The surface this nanobody covers on its target, a recombinase family protein from Pseudomonadota, is a largely hydrophobic strand with its flanking loops and parts of the neighbouring helices. Every structure and binding outcome here is a computational estimate, and none has been measured.

Target sequence: MAKIIGYARVSTNDQNLDLQIDALKKDGCTKRNIFLDKVSGTKKDRPGLEACLAILEPGDTLLVSRRFH

Starting nanobody, numbered sequentially rather than by an antibody scheme: QVQLVESGGGLVQAGGSLRLSCAVSGRTISTDTIGWFRQAPGKEREFVATILVLYGITLYADSVKGRFTISRDTAKNMVFLQMNSLKIEDTALYYCAVFAGDGRYLRFSDSDADYWGQGTQVTVSS

Folding the sequences together gives this model.
């Protein structure tokens, strides 16, 4: 069954995180299919994005948060 | 109207490299997803690589991961596929495809593509 996988890259601000998760849910993501990365200091790895990409199958869609970047 | 033109195919020995280009006219690709697909004789067309142009997010088929790199040049309205360490099994007609969008959706299923090119032949010899 085709899935919509949500991805956001967020700061440590809890209000901003909740808003992005809510927006992804409104766009069709279920909670279990939402993945996050935190913007922090010198870190450049994106384990949340890598997890999204690893579970995508043909017919699936990756949806990036409207506030991405 | 919208046209996709692939180029850069040819004959190359195994272990060699090729760089494919996809030039898009008739629309700006900045909010699209662009994919590369390939079809070998007697086989169904298969996904190779895709890029969500706005953010540079990429996805690769397992069979090409680590050997192929998709990239974009939005100023030229072009997408590229750098193919390294080529194998005989990479021999196919290579197509680019446009998934029209608003910059947030990465899709990579053959059936979801909105526009297709004519393809460019890649032949890998021993």
């Amino acid at each position: 069954m085709a899935k919509i996988i949500g991805y956001a890259r967020v700061s440590t601000n809890d209000q901003n995180l909740d808003l992005q998760i809510d927006a992804l849910k409104k766009d069709g993501c279920t909670k279990r299919n939402i993945f996050l990365d935190k913007v922090s200091g010198t870190k450049k790895d994106r384990p949340g994005l890598e997890a999204c990409l690893a579970i995508l199958e043909p017919g699936d869609t990756l949806l990036v948060s409207r506030r991405f970047h | 109207q919208v046209q996709l033109v692939e180029s850069g195919g040819g004959l190359v020995q195994a272990g060699g490299s090729l760089r494919l280009s996809c030039a898009v006219s008739g629309r700006t690709i900045s909010t699209d997803t662009i994919g590369w697909f390939r079809q070998a004789p007697g086989k169904e067309r298969e996904f190779v690589a895709t890029i969500l142009v706005l953010y540079g997010i990429t996805l690769y088929a397992d069979s090409v991961k680590g050997r192929f790199t998709i990239s974009r040049d939005t100023a030229k309205n072009m997408v590229f596929l750098q193919m390294n360490s080529l194998k005989i099994e990479d021999t196919a007609l290579y197509y680019c495809a446009v998934f029209a969008g608003d910059g947030r959706y990465l899709r990579f299923s053959d059936s979801d593509a909105d526009y297709w090119g004519q393809g460019t032949q890649v032949t890998v010899s021993s």

The binder's CDR3 runs along the target strand from Thr61 to Val64, held by backbone hydrogen bonds from binder Arg104 and Leu106. In CDR2, binder Tyr55 lies against target Val64 and Phe68, while binder Ile57 and Leu59 meet target Leu49 and Leu53, respectively. Each mutant is made from, and compared with, the best design so far, called the incumbent.

How would you characterise the binding outcome of p.Arg104Met, p.Leu106Phe and p.Phe108Trp in CDR3?

Result: Greatly impaired binding is predicted, and the mutant cannot be placed reliably. Methionine cannot keep the salt bridge from binder Arg104 to target Asp27. Larger side chains may also crowd target Leu62 at binder position 106 and target Leu56 to Pro58 at 108, but the effects cannot be separated.

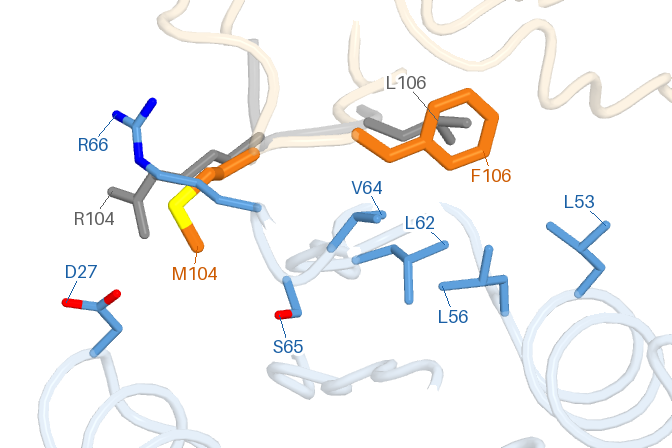
Edits p.Arg104Met and p.Leu106Phe near target Asp27, Leu62 and Val64, with old side chains gray, new ones orange and target residues blue. Only one of the repeated predictions is pictured each time, with dashes for its possible hydrogen bonds; the text goes by what most predictions agree on, which may be fewer bonds.

Would p.Leu54Ile in CDR2, with p.Arg104Val and p.Tyr105Arg in CDR3, be a step backward?

Result: No, a predicted step forward, and this mutant becomes the incumbent. Binder Val104 gives up the salt bridge but escapes the like charge of target Arg66, keeps the backbone bond and adds packing against target Val64. Binder Arg105 rests on target Thr61 and Leu63, as tyrosine did, and neither residue at binder position 54 touches the target steadily. No single edit can be credited.

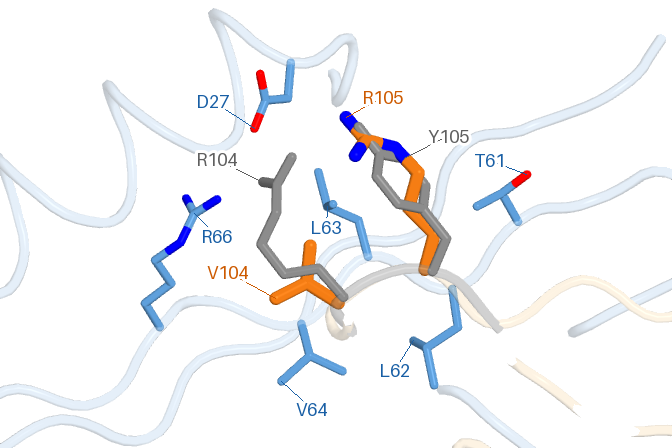
Edits p.Arg104Val and p.Tyr105Arg beside target Asp27, Thr61, Leu63 and Val64.

What would you expect from p.Tyr55Ala in CDR2?

Result: Expect weaker binding. The binder's tyrosine covered target Val64, whereas alanine touches target Phe68. Binder Ile57 now meets Val64, binder Ile54 reaches target His69, and the backbone of binder Gly103 hydrogen-bonds to that histidine. These gains apparently do not make up for the lost side chain.

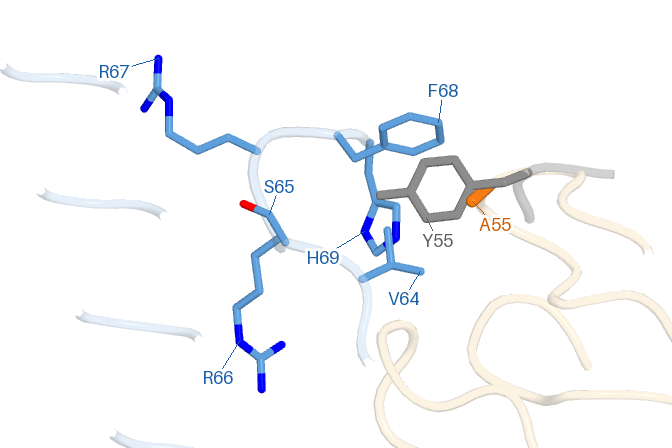
Edit p.Tyr55Ala near target Val64, Phe68 and His69.

Good or bad for binding: p.Tyr55Glu and p.Thr58Leu in CDR2, with p.Leu106Ser in CDR3?

Result: Very bad, by prediction, with no dependable docking. Polar groups replace the binder side chains that covered target Val64 and Leu62, plausibly a poor match for those nonpolar residues. Binder Thr58 only grazed target Leu53, and its share is unknown.

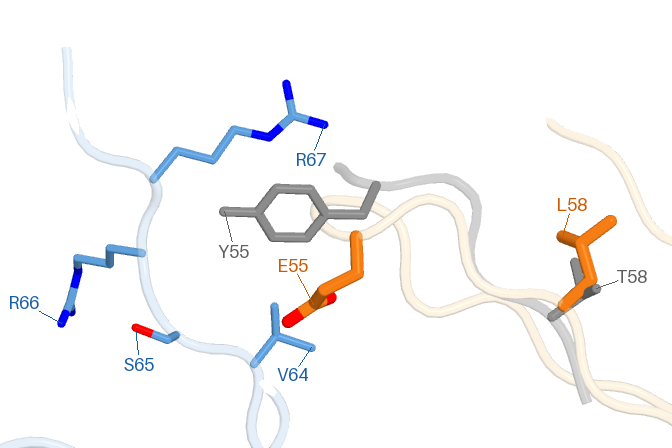
Edits p.Tyr55Glu and p.Thr58Leu, overlaid on the incumbent's pose near target Val64 to Arg67.

How would you characterise the outcome of p.Tyr55Phe and p.Ile57Leu in CDR2, with p.Leu106Pro in CDR3?

Result: Severely impaired binding is predicted, and the binding mode is uncertain. The CDR2 edits are conservative changes opposite target Val64 and Leu49. Proline lacks an amide hydrogen and could disrupt backbone pairing with target Leu62, making it a suspect, though it is not tested alone.

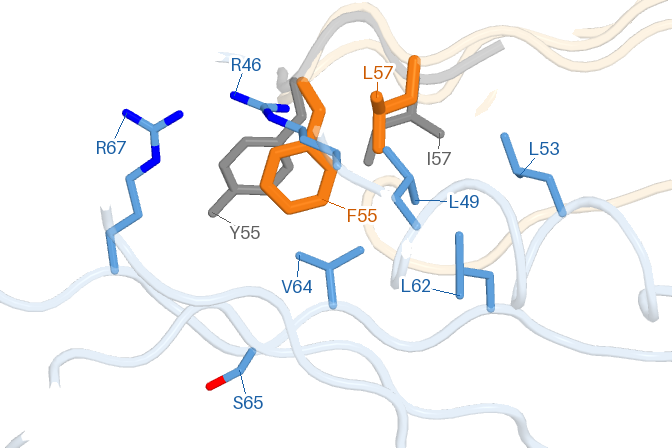
Edits p.Tyr55Phe and p.Ile57Leu, overlaid on the incumbent's pose near target Leu49 and Val64.

Would p.Tyr55Arg and p.Leu59Phe in CDR2, with p.Ser109Thr in CDR3, be a step backward?

Result: Yes, predicted binding worsens sharply, and no convincing complex emerges. The mutant puts a charge opposite target Val64 and a bulkier group opposite target Leu53, and either could spoil the packing. Binder Ser109 only brushed target Pro58 and Gly59.

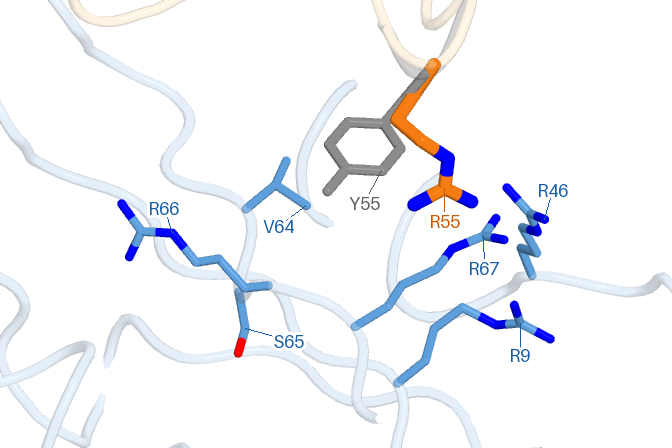
Edit p.Tyr55Arg, overlaid on the incumbent's pose near target Val64, Arg66 and Arg67.

What would you expect from p.Val104Gly in CDR3?

Result: Expect weaker binding. Glycine retains the backbone bond to target Val64 but loses valine's packing against target Leu63, Val64 and Arg66. Although binder Ile57 picks up contact with Val64, the drop suggests that position 104 contributes through its side chain too.

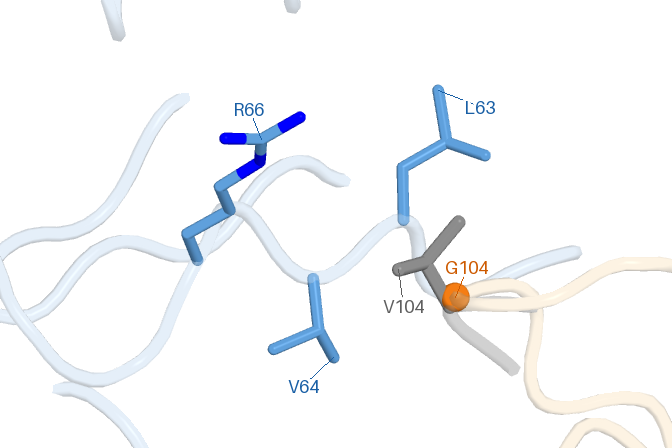
Edit p.Val104Gly beside target Leu63, Val64 and Arg66.

Good or bad for binding: p.Tyr55Trp and p.Ile57Arg in CDR2, with p.Val104Glu in CDR3?

Result: Very bad in the model, which finds no trustworthy placement. Tryptophan adds bulk opposite target Val64, arginine brings charge to the contact with target Leu49, and glutamate may be repelled by target Asp27. Any of these could contribute.

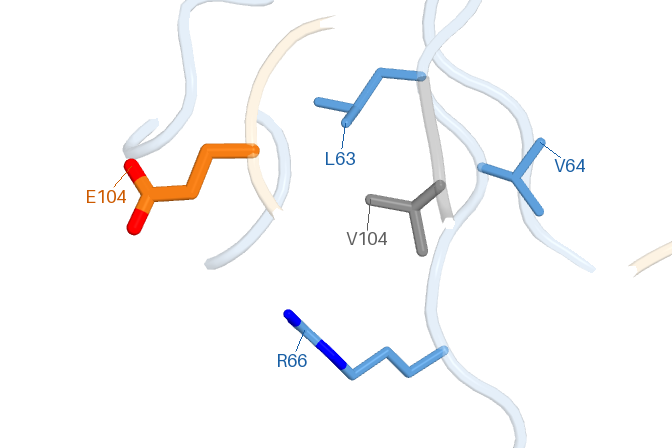
Edit p.Val104Glu, overlaid on the incumbent's pose beside target Leu63, Val64 and Arg66.

How would you characterise the outcome of p.Thr58Trp in CDR2, with p.Val104Trp and p.Leu106Thr in CDR3?

Result: Predicted binding is heavily impaired, and the docking is unresolved. Tryptophans replace small binder residues near target Leu53 and Leu63, while threonine offers target Leu62 less nonpolar surface. Crowding and lost packing are both possible.

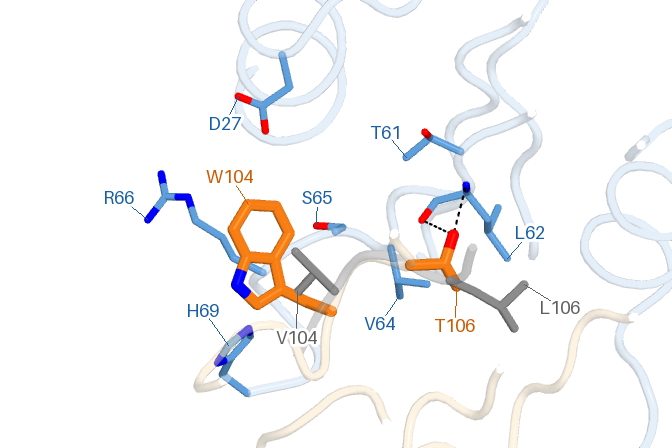
Edits p.Val104Trp and p.Leu106Thr near target Asp27, Leu62, Val64 and Arg66.

Would p.Leu106Thr alone be a step backward?

Result: Yes, a large one by prediction, with no reliable binding mode. Threonine could in principle make the same CDR3 backbone bond to target Leu62, so leucine's longer, nonpolar side chain seems to matter. This edit could by itself account for the previous mutant's decline.

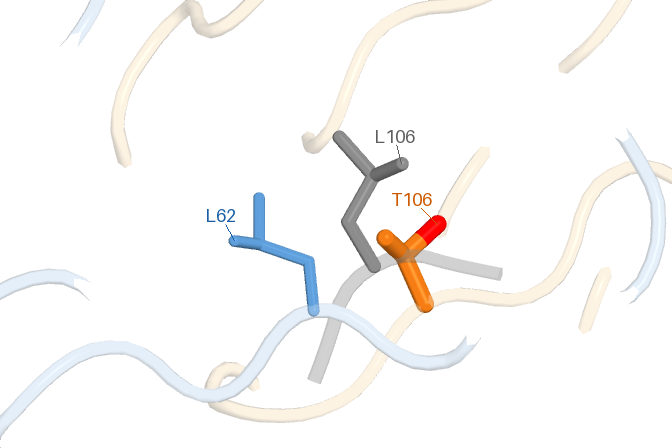
Edit p.Leu106Thr beside target Leu62.

What would you expect from p.Phe108Arg in CDR3?

Result: Expect much weaker binding, and no well-defined complex. The binder's phenylalanine lay against target Leu56, Glu57 and Pro58. Arginine might seem a partner for the glutamate, but this loop appears to prefer a flat, nonpolar ring.

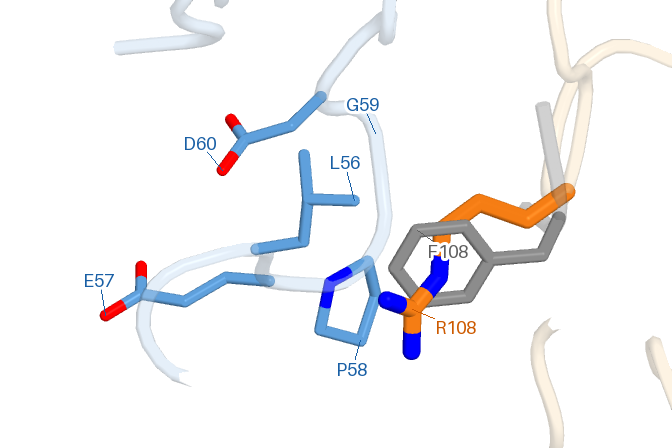
Edit p.Phe108Arg by the target loop from Leu56 to Asp60.

Good or bad for binding: p.Leu106Asp, p.Phe108Leu and p.Ser109Thr in CDR3?

Result: Very bad, as computed, and the mutant's position is uncertain. Aspartate sets a charge against target Leu62, and leucine removes the ring from the target loop around Pro58, beside the glancing contact of binder Ser109. The aspartate fits the pattern of poorly tolerated polar residues at 106, but is not isolated.

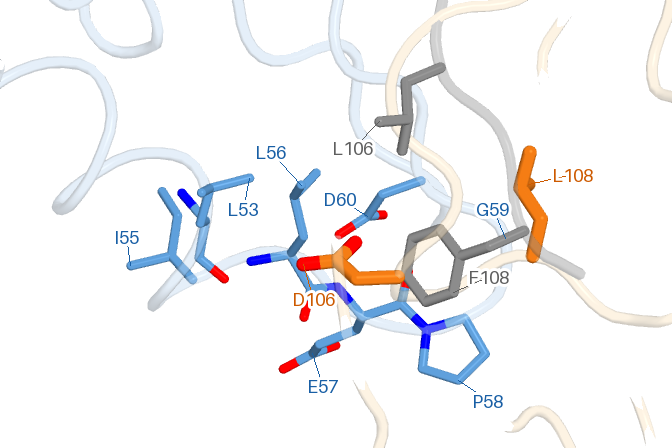
Edits p.Leu106Asp and p.Phe108Leu, overlaid on the incumbent's pose near target Leu53, Leu56 and Pro58.

How would you characterise the outcome of p.Tyr55Asp in CDR2?

Result: Strongly impaired binding is predicted, with no credible docking. Aspartate is short and charged, poorly suited to covering target Val64 as tyrosine did. It fares worse than alanine, suggesting a cost beyond the missing ring.

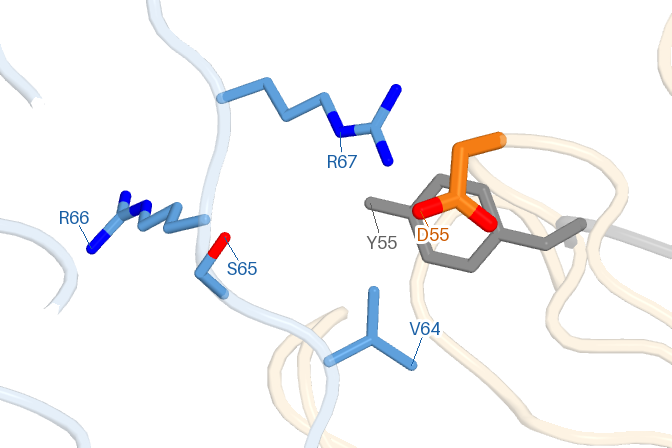
Edit p.Tyr55Asp near target Val64 to Arg67.

Would p.Tyr55Phe in CDR2, with p.Arg105Lys and p.Ser109Val in CDR3, be a step backward?

Result: Yes, predicted binding falls steeply, and the complex is poorly determined. The edits look mild: a hydroxyl lost near target Val64, charge retained over target Thr61 and Leu63, and a branched residue near target Pro58. The former contacts single out no cause.

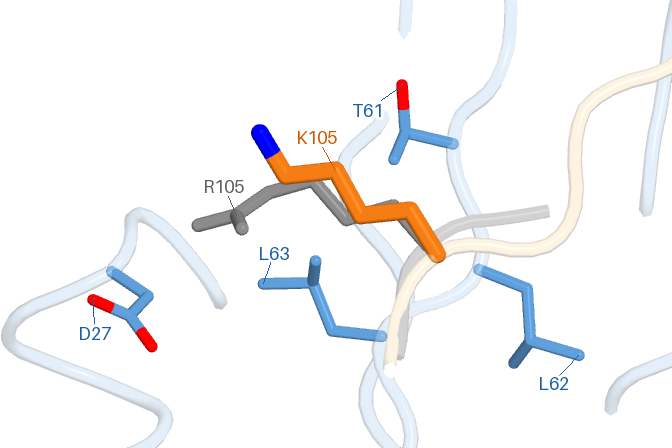
Edit p.Arg105Lys near target Asp27, Thr61 and Leu63.

What would you expect from p.Arg105Lys alone?

Result: Expect much weaker binding. Lysine lies against target Thr61 and Leu63 just as arginine does, so the contacts leave the loss unexplained. Positive charge at this CDR3 position is apparently not enough, and this edit could account for the previous result.

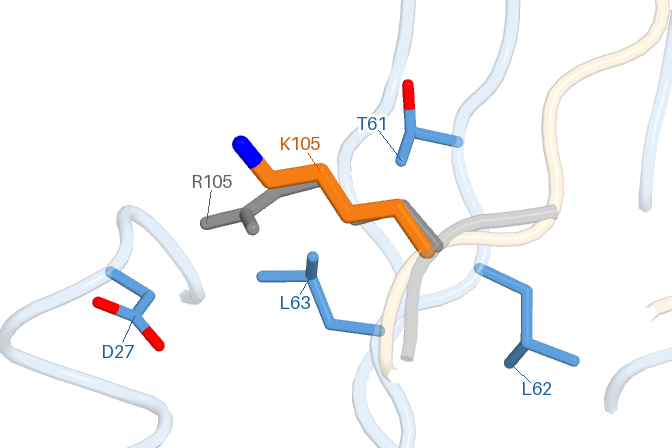
Edit p.Arg105Lys beside target Thr61, Leu62 and Leu63.

Good or bad for binding: p.Val104Arg in CDR3?

Result: Good, by prediction, and this mutant becomes the incumbent. Arginine keeps valine's backbone bond and its packing against target Leu63, Val64 and Arg66. It also restores the salt bridge to target Asp27 and adds a hydrogen bond to the Val64 backbone, gains that seem to outweigh the like charge of Arg66.

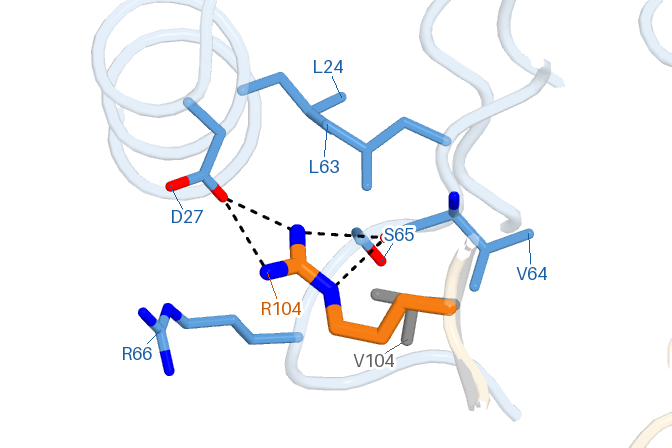
Edit p.Val104Arg among target Asp27, Leu63, Val64 and Arg66.

This last incumbent is the best design overall, predicted to bind far better than the start, with a moderately confident interface. Because position 104 is arginine again, it differs only by p.Leu54Ile and p.Tyr105Arg. The gain belongs to that pair, although the contacts do not explain it and neither edit is tried alone.

Final sequence: QVQLVESGGGLVQAGGSLRLSCAVSGRTISTDTIGWFRQAPGKEREFVATILVIYGITLYADSVKGRFTISRDTAKNMVFLQMNSLKIEDTALYYCAVFAGDGRRLRFSDSDADYWGQGTQVTVSS

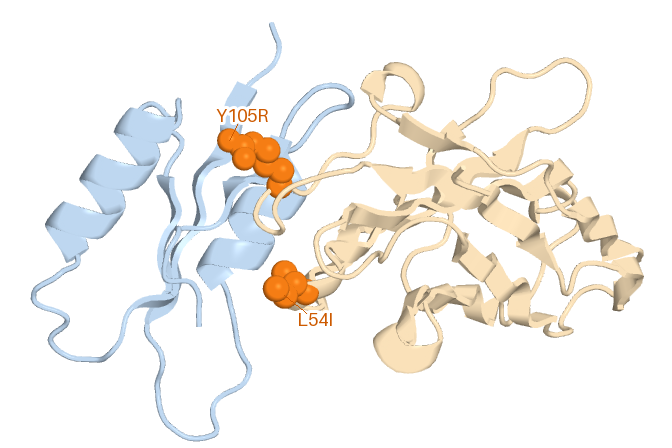
The final complex, with the target pale blue, the binder pale orange and side chains that differ from the start as orange spheres.

For this target, the predictions favor a CDR3 that pairs with the strand at target Leu62 and Val64. Binder position 104 does best with arginine, which reaches target Asp27, and 105 with arginine over target Thr61 and Leu63. Position 106 suits leucine against target Leu62, and 108 suits phenylalanine against target Leu56 to Pro58. Binder Arg107 also touches target Thr61 but is never varied. In CDR2, the predictions favor Tyr55 over target Val64 and Phe68, supported by nonpolar Ile57 and Leu59 against target Leu49 and Leu53, though these two are never edited alone. They argue against alanine or aspartate at binder position 55, glycine at 104, lysine at 105, threonine at 106 and arginine at 108.